Researcher: The target is a bacterial type II toxin-antitoxin system RelE/ParE family toxin: MAWRVEFSTPASEELFSLDVAVQRRIAKYLRDRISTEKDPRRFGKPLLGDKKGLWCYRVGDYRLISLIKESVKIVTIFRVGHRRNIYD

The starting antibody Fv, numbered sequentially along each chain, is: VH: QVQLQQSGAELVKPGASVKLSCKASGYTFTSYVMYWVKQRPGQGLEWIGEIYISNGVRNFNEKFKSKATLTVDKSSSTAYMQLSSLTSEDSAVYYCTRLKKQPYWGQGTLVTVSA VL: DIQMTQSPASLSVSVGETVTITCRASENVLIFLAWYQQKQGKSPQLLVYAANKLADGVPSRFSGSGSGTQYSLKINSLQSEDFGSYYCQHTSGVPITFGGGTKLEIK

Co-folded model of the target and the binder:
């Protein structure tokens, strides 16, 4: 059973504020690497501190902050942003 | 105000080349990608390709890779598309566009290829 | 390439009617789907992005829906200014592709 990818409303807004060229690079990454039969944690890194429990994927200069829901096999993208601007 | 001002209509003969221009204003030209789209009369839209203004990297629809050449002049904030070896299939309106959540489209340039 | 199959190709309808246009992608486009309106002689105008979000200034009688490979644009209570052509577009791969279009004409 393949993993599914979902987007929060804030992540959707952040993503679509990006140029279409960046959007399709992120889309390809998610389709090819995350939305597959394999464990999505084979890419990216866990976050620490006050963001413990979240996962970060890298697509060029962009970062995807996500929550991996094992029981339902869903990766939810909560934030999308340039590496310089992803800090809260 | 963001504007993409395209060059005027072209009437050209088969086998010739034409160079279309797209002048950008109202934003930082070098920070964005410029896209080119073809629309034949009464037909749909086809993406031709794109150029990253900052570094000149280009991506093309394979269908247009040998037809279209994309260039820029950063000093005049102008993007260009040259179409080579024109045939009647190249008769169309050509748009330049900056694509994102709030896209901006040029007004289009009509190219007519007539013997 | 991701193929976008749009239907119907044309509709002849009256002001006040409700219209639904569908678009099917050959692959999952996630939410990277947009809808454009094009009036004759004009450049395309964005209506919907991210499958279901209205672009600025678009009347609420327009709505987008769908996920995965199946998407729809709905126009409630059609107005005279809504006649023209409509296109879906994906931005989830290379090449970027558009649906074949739907021409919406006055009955």
């Amino acid at each position: 059973m393949a993993w599914r990818v979902e987007f929060s409303t804030p992540a959707s807004e952040e993503l679509f504020s990006l140029d279409v060229a960046v959007q399709r690079r992120i889309a390809k990454y998610l389709r090819d690497r995350i939305s597959t039969e394999k464990d999505p944690r084979r890419f990216g890194k866990p976050l620490l501190g006050d963001k413990k429990g979240l996962w970060c994927y890298r697509v060029g200069d962009y970062r995807l902050i996500s929550l991996i829901k094992e029981s339902v096999k869903i990766v939810t993208i909560f934030r999308v942003g340039h590496r310089r601007n992803i800090y809260d | 105000q963001v504007q993409l001002q395209q060059s005027g209509a072209e009437l050209v003969k088969p086998g010739a080349s034409v160079k279309l221009s797209c002048k950008a204003s109202g934003y930082t030209f070098t920070s964005y990608v410029m896209y080119w789209v073809k629309q034949r009369p009464g037909q749909g839209l086809e993406w031709i390709g794109e150029i990253y203004i900052s570094n000149g990297v280009r991506n093309f629809n394979e269908k247009f890779k040998s037809k279209a050449t994309l260039t820029v002049d950063k000093s005049s904030s102008t993007a260009y598309m040259q179409l080579s070896s024109l045939t009647s299939e190249d008769s169309a309106v050509y748009y330049c566009t900056r694509l994102k959540k709030q896209p901006y489209w040029g007004q289009g340039t009509l190219v007519t290829v007539s013997a | 390439d991701i193929q976008m199959t749009q239907s119907p190709a044309s509709l002849s309808v009256s002001v006040g009617e409700t219209v639904t246009i569908t678009c099917r992608a050959s692959e999952n486009v996630l939410i990277f789907l947009a809808w454009y309106q094009q009036k004759q002689g004009k450049s395309p105008q964005l209506l919907v992005y991210a499958a279901n979000k209205l672009a600025d200034g678009v009347p609420s009688r327009f709505s987008g829906s769908g996920s995965g490979t199946q998407y729809s644009l709905k126009i409630n209570s059609l107005q005279s200014e809504d006649f023209g052509s409509y296109y879906c577009q994906h931005t989830s791969g290379v090449p970027i592709t558009f649906g074949g279009g739907t021409k919406l004409e006055i009955k």

Modeller: All structures and binding outcomes here are computed predictions, not measurements.

Researcher: What does changing light phenylalanine 32 to leucine do?

Modeller: It ties in silico with the start, which remains the working design. In CDR-L1, the ring rests against target Phe7, Leu15, Phe16, Gln23 and Ala27. Leucine keeps only Leu15 and Gln23, but light Leu30 picks up target Ala27, which may partly compensate.

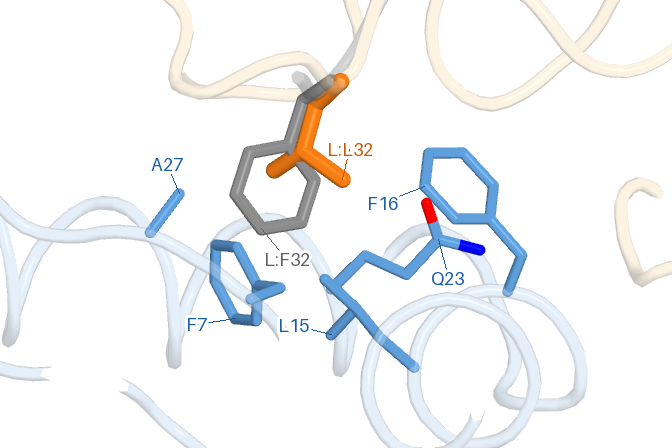
Light phenylalanine 32 (gray) to leucine (orange), with target Phe7, Leu15, Phe16, Gln23 and Ala27 in blue. These views use one predicted model apiece and draw its polar contacts as dashes; some don't hold up in repeat predictions, and the text doesn't count them.

Researcher: And light tyrosine 49 to phenylalanine, in the framework?

Modeller: The candidate performs about the same, so tyrosine stays. Removing the hydroxyl costs a hydrogen bond to target Glu13, though the ring lies against Glu13 and Phe16. A new hydrogen bond from light Lys53 to target Thr9 may offset the loss.

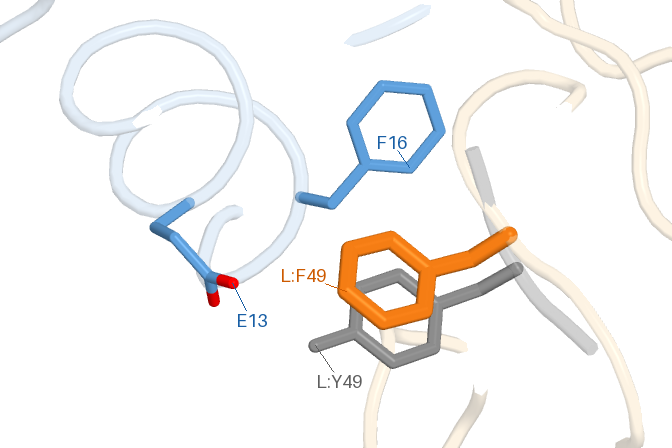
Light tyrosine 49 to phenylalanine, beside target Glu13 and Phe16.

Researcher: What about heavy tyrosine 35 to aspartate, heavy glutamate 50 to leucine and light serine 92 to lysine?

Modeller: This underperforms badly in silico and is dropped. The original tyrosine contacts target Asp19, Val20 and Ala21, the glutamate forms a salt bridge with target Arg24, and the serine hydrogen-bonds to target Arg31. The candidate cannot be placed reliably, so lost pairing and repulsion between like charges are only plausible explanations.

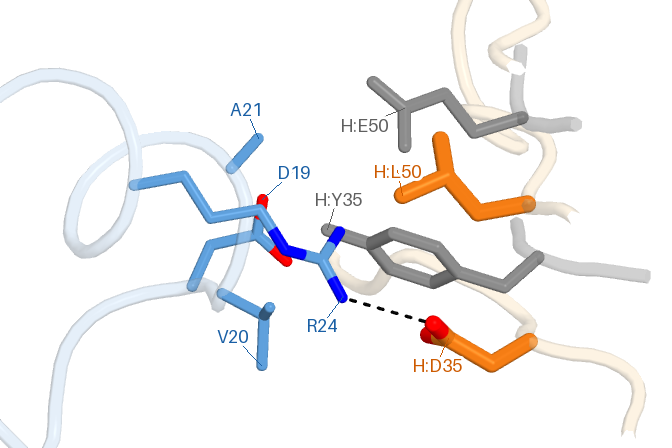
Heavy tyrosine 35 to aspartate and glutamate 50 to leucine, with target Asp19, Val20, Ala21 and Arg24.

Researcher: Suppose we combine heavy tyrosine 32 to histidine and leucine 99 to tyrosine with light alanine 50 to asparagine and serine 92 to arginine?

Modeller: The candidate underperforms by a wide margin and is set aside. In the working design, heavy Leu99 meets target Val20, light Ala50 meets target Phe16, and light Ser92 bonds to target Arg31. Crowding or charge repulsion could disturb these sites, but there is no dependable structure to check.

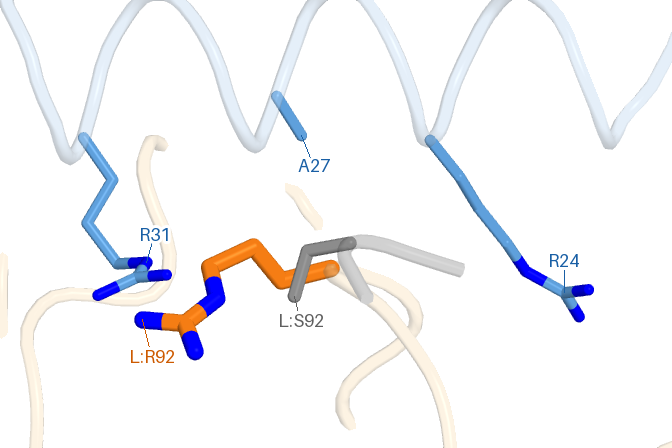
Light serine 92 to arginine, near target Arg24, Ala27 and Arg31.

Researcher: How does light serine 92 to asparagine fare alone?

Modeller: It underperforms in silico, so serine stays. This CDR-L3 position loses its hydrogen bonding to target Arg31, and light Phe32 loses target Phe7. Asparagine only grazes target Ala27 and Arg31, suggesting that polarity without the geometry to bond is of little use here.

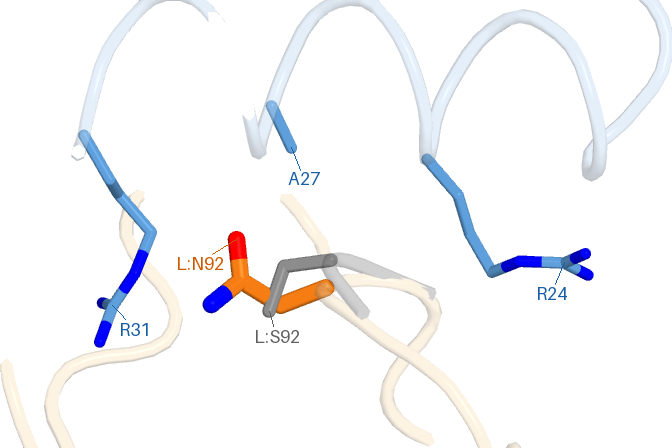
Light serine 92 to asparagine, near target Arg24, Ala27 and Arg31.

Researcher: What of heavy tyrosine 35 to phenylalanine, with light isoleucine 31 to leucine and isoleucine 96 to tyrosine?

Modeller: Together they underperform and are not kept. Heavy Phe35 lacks the hydroxyl for hydrogen bonds to target Asp19 and Ala21. Light Leu31 keeps target Phe7 but loses Phe16, while light Tyr96 trades packing against target Val20 for a hydrogen bond to Arg24. Looser contact around target Val20 may contribute.

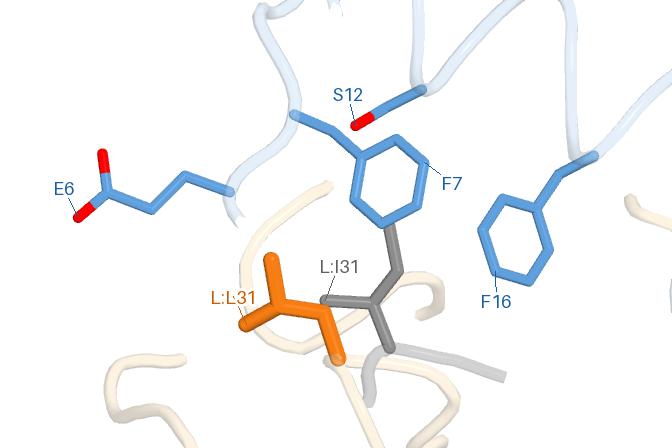
Light isoleucine 31 to leucine, with target Glu6, Phe7, Ser12 and Phe16.

Researcher: And heavy lysine 100 to leucine, with light phenylalanine 32 to leucine and serine 92 to aspartate?

Modeller: That candidate greatly underperforms in silico and is discarded. No trustworthy arrangement emerges. Light Leu32 is tolerated alone, so suspicion falls on replacing heavy Lys100, which skims the target around Asp19, on replacing light Ser92, a partner of target Arg31, or on the combination.

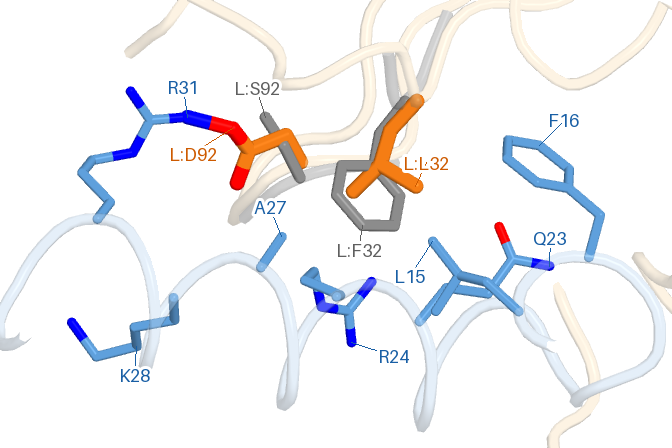
Light phenylalanine 32 to leucine and serine 92 to aspartate, with target residues including Phe16, Ala27 and Arg31.

Researcher: What happens with light leucine 30 to asparagine, isoleucine 31 to threonine and glycine 93 to phenylalanine?

Modeller: The result is about level, and the working design stands. The polar CDR-L1 replacements give up packing against target Leu30, Phe7 and Phe16. Light Phe93 settles against target Arg31, and heavy Val33 and Tyr35 against target Ala21, so gains may balance losses.

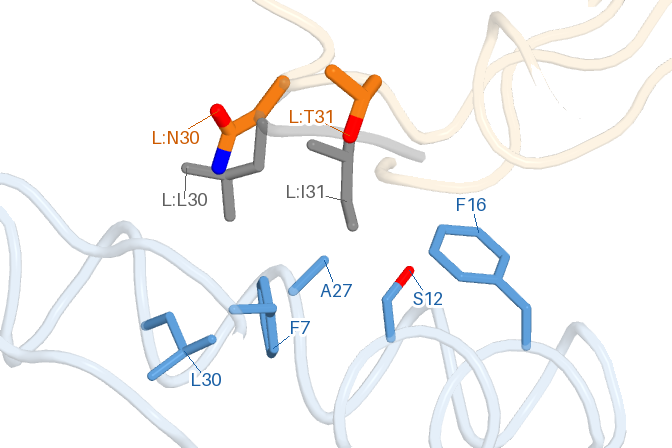
Light isoleucine 31 to threonine and leucine 30 to asparagine, with target residues including Phe7, Phe16 and Leu30.

Researcher: How about heavy serine 31 to aspartate and proline 103 to isoleucine, plus light lysine 53 to leucine?

Modeller: This far outperforms the working design in silico and replaces it. Direct contacts explain little: heavy Asp31 just reaches target Asp19, heavy Ile103 has no lasting contact, and light Leu53 brushes target Thr9, Ser12 and Glu13 as lysine does. Elsewhere, target Asp19 leaves heavy Val33 and Tyr35 for a salt bridge with heavy Lys100, and light Asn28 gains a hydrogen bond to target Ser35. Removing proline might let CDR-H3 resettle, but no substitution can be credited individually.

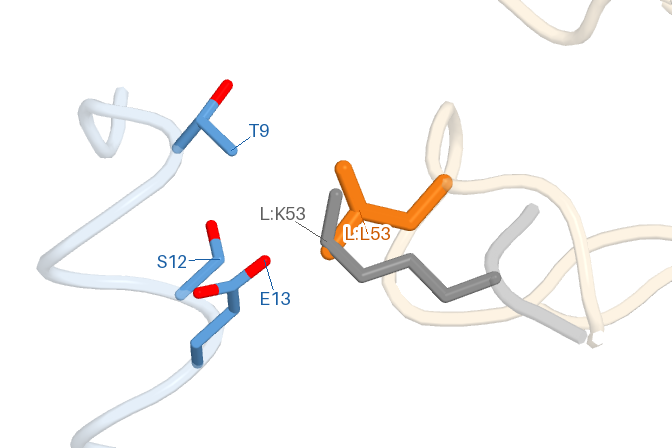
Light lysine 53 to leucine, beside target Thr9, Ser12 and Glu13.

Researcher: From there, what about light isoleucine 31 to serine, phenylalanine 32 to threonine, alanine 50 to isoleucine and threonine 91 to tryptophan?

Modeller: The set underperforms and is left behind. The small polar residues at light 31 and 32 surrender packing across target Phe7, Leu15, Phe16 and Ala27. Light Ile50 and Trp91 both lie against target Phe16, but apparently cannot replace that broader hydrophobic cover.

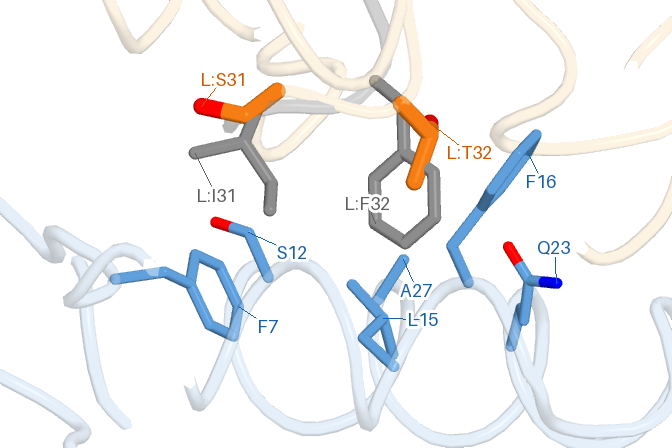
Light phenylalanine 32 to threonine and isoleucine 31 to serine, with target residues including Phe7, Leu15 and Phe16.

Researcher: And heavy leucine 99 to glutamine, with light leucine 30 to alanine and isoleucine 96 to leucine?

Modeller: In silico it underperforms, so nothing carries forward. Heavy Gln99 loses target Val20, and light Ala30 no longer reaches target Ala27 or Leu30. Light 96 only skims target Arg24 either way, making the lost hydrophobic contacts the likelier cause.

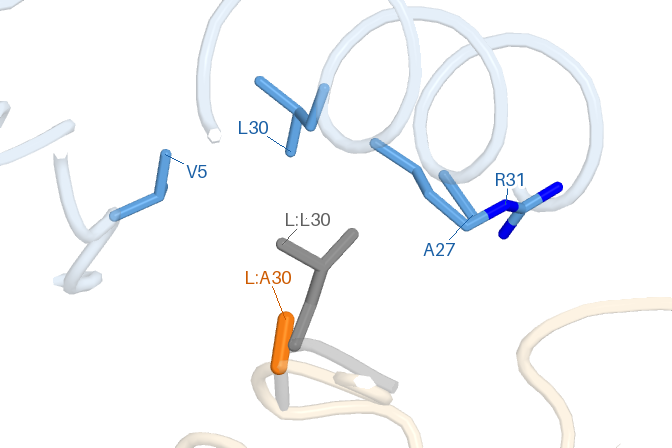
Light leucine 30 to alanine, with target Val5, Ala27, Leu30 and Arg31.

Researcher: What does light asparagine 28 to leucine do?

Modeller: It roughly matches the working design and is not adopted. The backbone hydrogen bond to target Arg31 survives, while a hydrogen bond to target Ser35 gives way to packing against Arg31, seemingly an even exchange.

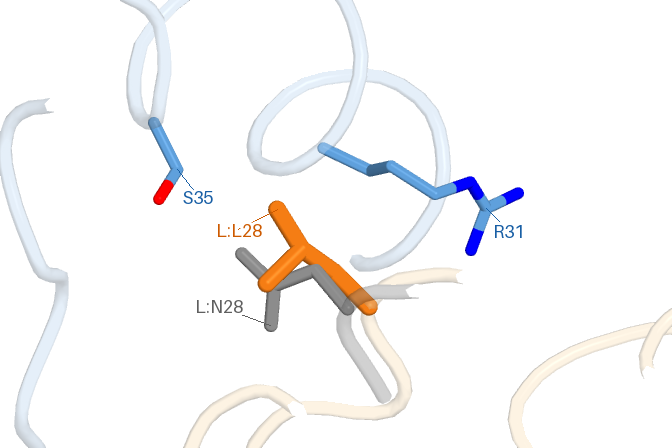
Light asparagine 28 to leucine, beside target Arg31 and Ser35.

Researcher: And light glycine 93 to alanine?

Modeller: Performance is essentially unchanged, so glycine stays. A faint contact with target Arg24 becomes a faint one with Arg31, and the added methyl appears to contribute little.

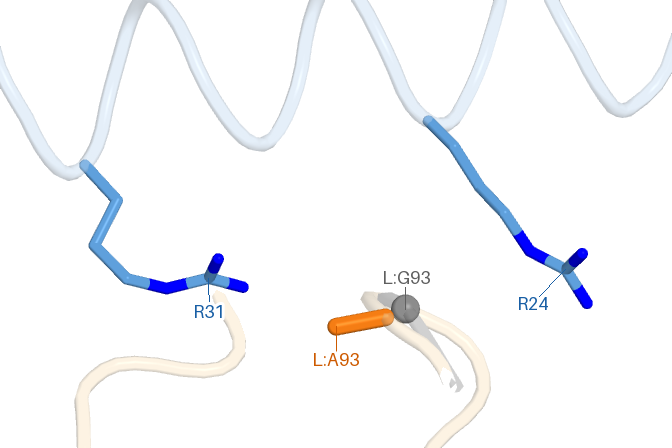
Light glycine 93 to alanine, near target Arg24 and Arg31.

Researcher: What about heavy glutamate 50 to leucine, with light asparagine 28 to lysine, leucine 30 to phenylalanine and phenylalanine 32 to valine?

Modeller: This severely underperforms in silico and is rejected. Leucine cannot keep the salt bridge to target Arg24, and the light substitutions alter residues that meet target Phe16, Ala27 and Arg31. The new contacts are too uncertain to read. Both candidates carrying heavy Leu50 fare very poorly, though neither isolates it.

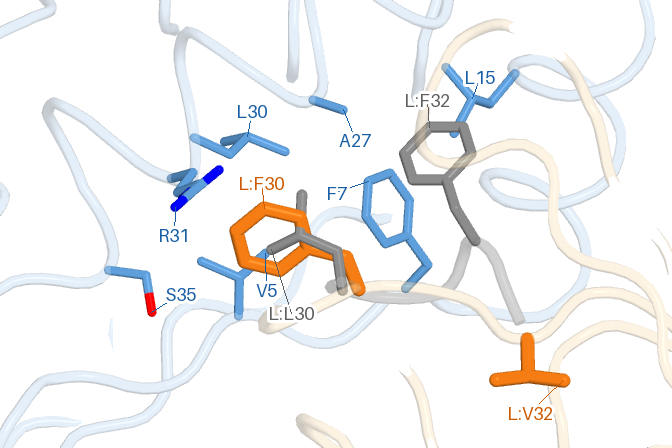
Light leucine 30 to phenylalanine and phenylalanine 32 to valine, with target residues including Leu15, Ala27 and Leu30.

Researcher: How does light serine 92 to phenylalanine fare?

Modeller: It outperforms in silico and joins the working design. The hydrogen bond to target Arg31 gives way to a ring lying against Ala27 and Arg31, and light Glu27 gains a salt bridge to that arginine. Arginine offers a long, partly flat surface, which may explain why an aromatic ring helps where asparagine, making little contact, does not.

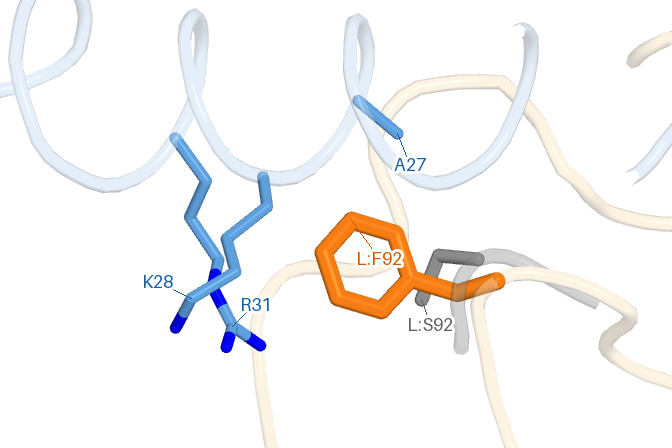
Light serine 92 to phenylalanine, with target Ala27, Lys28 and Arg31.

Researcher: And heavy lysine 101 to glycine, with light alanine 55 to glycine, valine 94 to proline and isoleucine 96 to leucine?

Modeller: The candidate outperforms the working design in silico, and all four carry forward. Heavy Gly101 loses packing against target Phe16 but keeps their backbone hydrogen bond. Light Pro94 rests against target Arg24, which valine only grazes, while light 55 and 96 still make little or no contact. Heavy Tyr52 and Lys100 gain target Val20. A closer fit there may help, but the contributions cannot be separated.

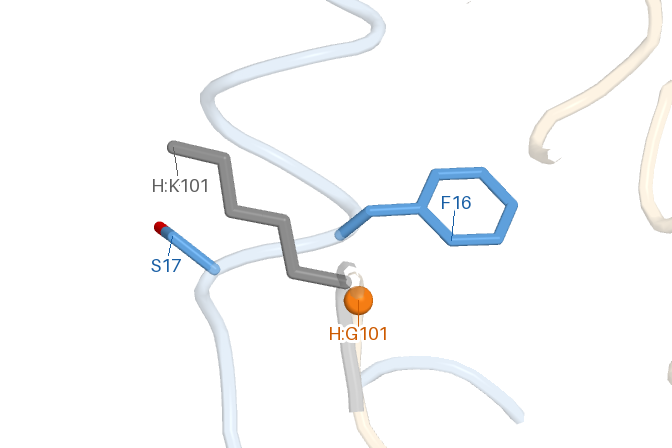
Heavy lysine 101 to glycine, beside target Phe16 and Ser17.

Researcher: What does heavy leucine 99 to methionine do?

Modeller: It comes out about even, so leucine stays. Both side chains sit against target Val20, suggesting that this CDR-H3 position accepts hydrophobic residues of similar size.

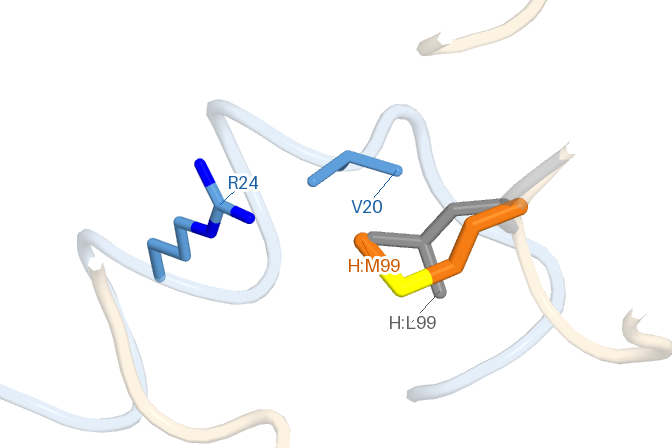
Heavy leucine 99 to methionine, with target Val20 and Arg24.

Researcher: Which design is best overall?

Modeller: The one carrying heavy Asp31, Gly101 and Ile103 with light Leu53, Gly55, Phe92, Pro94 and Leu96. It far outperforms the start in silico, with a confidently predicted interface: VH: QVQLQQSGAELVKPGASVKLSCKASGYTFTDYVMYWVKQRPGQGLEWIGEIYISNGVRNFNEKFKSKATLTVDKSSSTAYMQLSSLTSEDSAVYYCTRLKGQIYWGQGTLVTVSA VL: DIQMTQSPASLSVSVGETVTITCRASENVLIFLAWYQQKQGKSPQLLVYAANLLGDGVPSRFSGSGSGTQYSLKINSLQSEDFGSYYCQHTFGPPLTFGGGTKLEIK

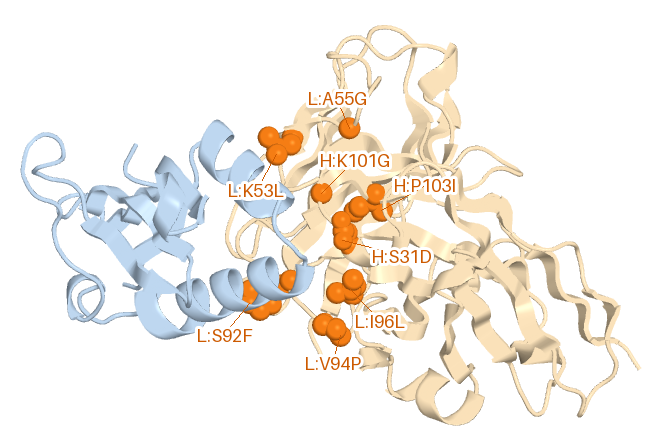
The final complex, with the target pale blue, the binder pale orange and side chains that differ from the start as orange spheres.

Researcher: So what does this target want from a binder?

Modeller: The predictions favor hydrophobic cover from light Leu30, Ile31 and Phe32 over target Phe7, Leu15, Phe16, Ala27 and Leu30, with light Tyr49 and Ala50 also against target Phe16. They favor phenylalanine at light 92 against target Ala27 and Arg31, the only gain traced to a single substitution. Target Val20 appears to suit a medium hydrophobic side chain at heavy 99, alongside heavy Val33 and Tyr52.

Around that packing they favor opposite charges: heavy Glu50 with target Arg24, heavy Lys100 with target Asp19, and light Glu27 with target Arg31. At heavy 101, the backbone bond to target Phe16 seems sufficient.

They disfavor asparagine at light 92. More tentatively, since the evidence comes from combined substitutions, they argue against a charge at that position, removing heavy Glu50, or stripping hydrophobic side chains from heavy 99 and light 30 to 32.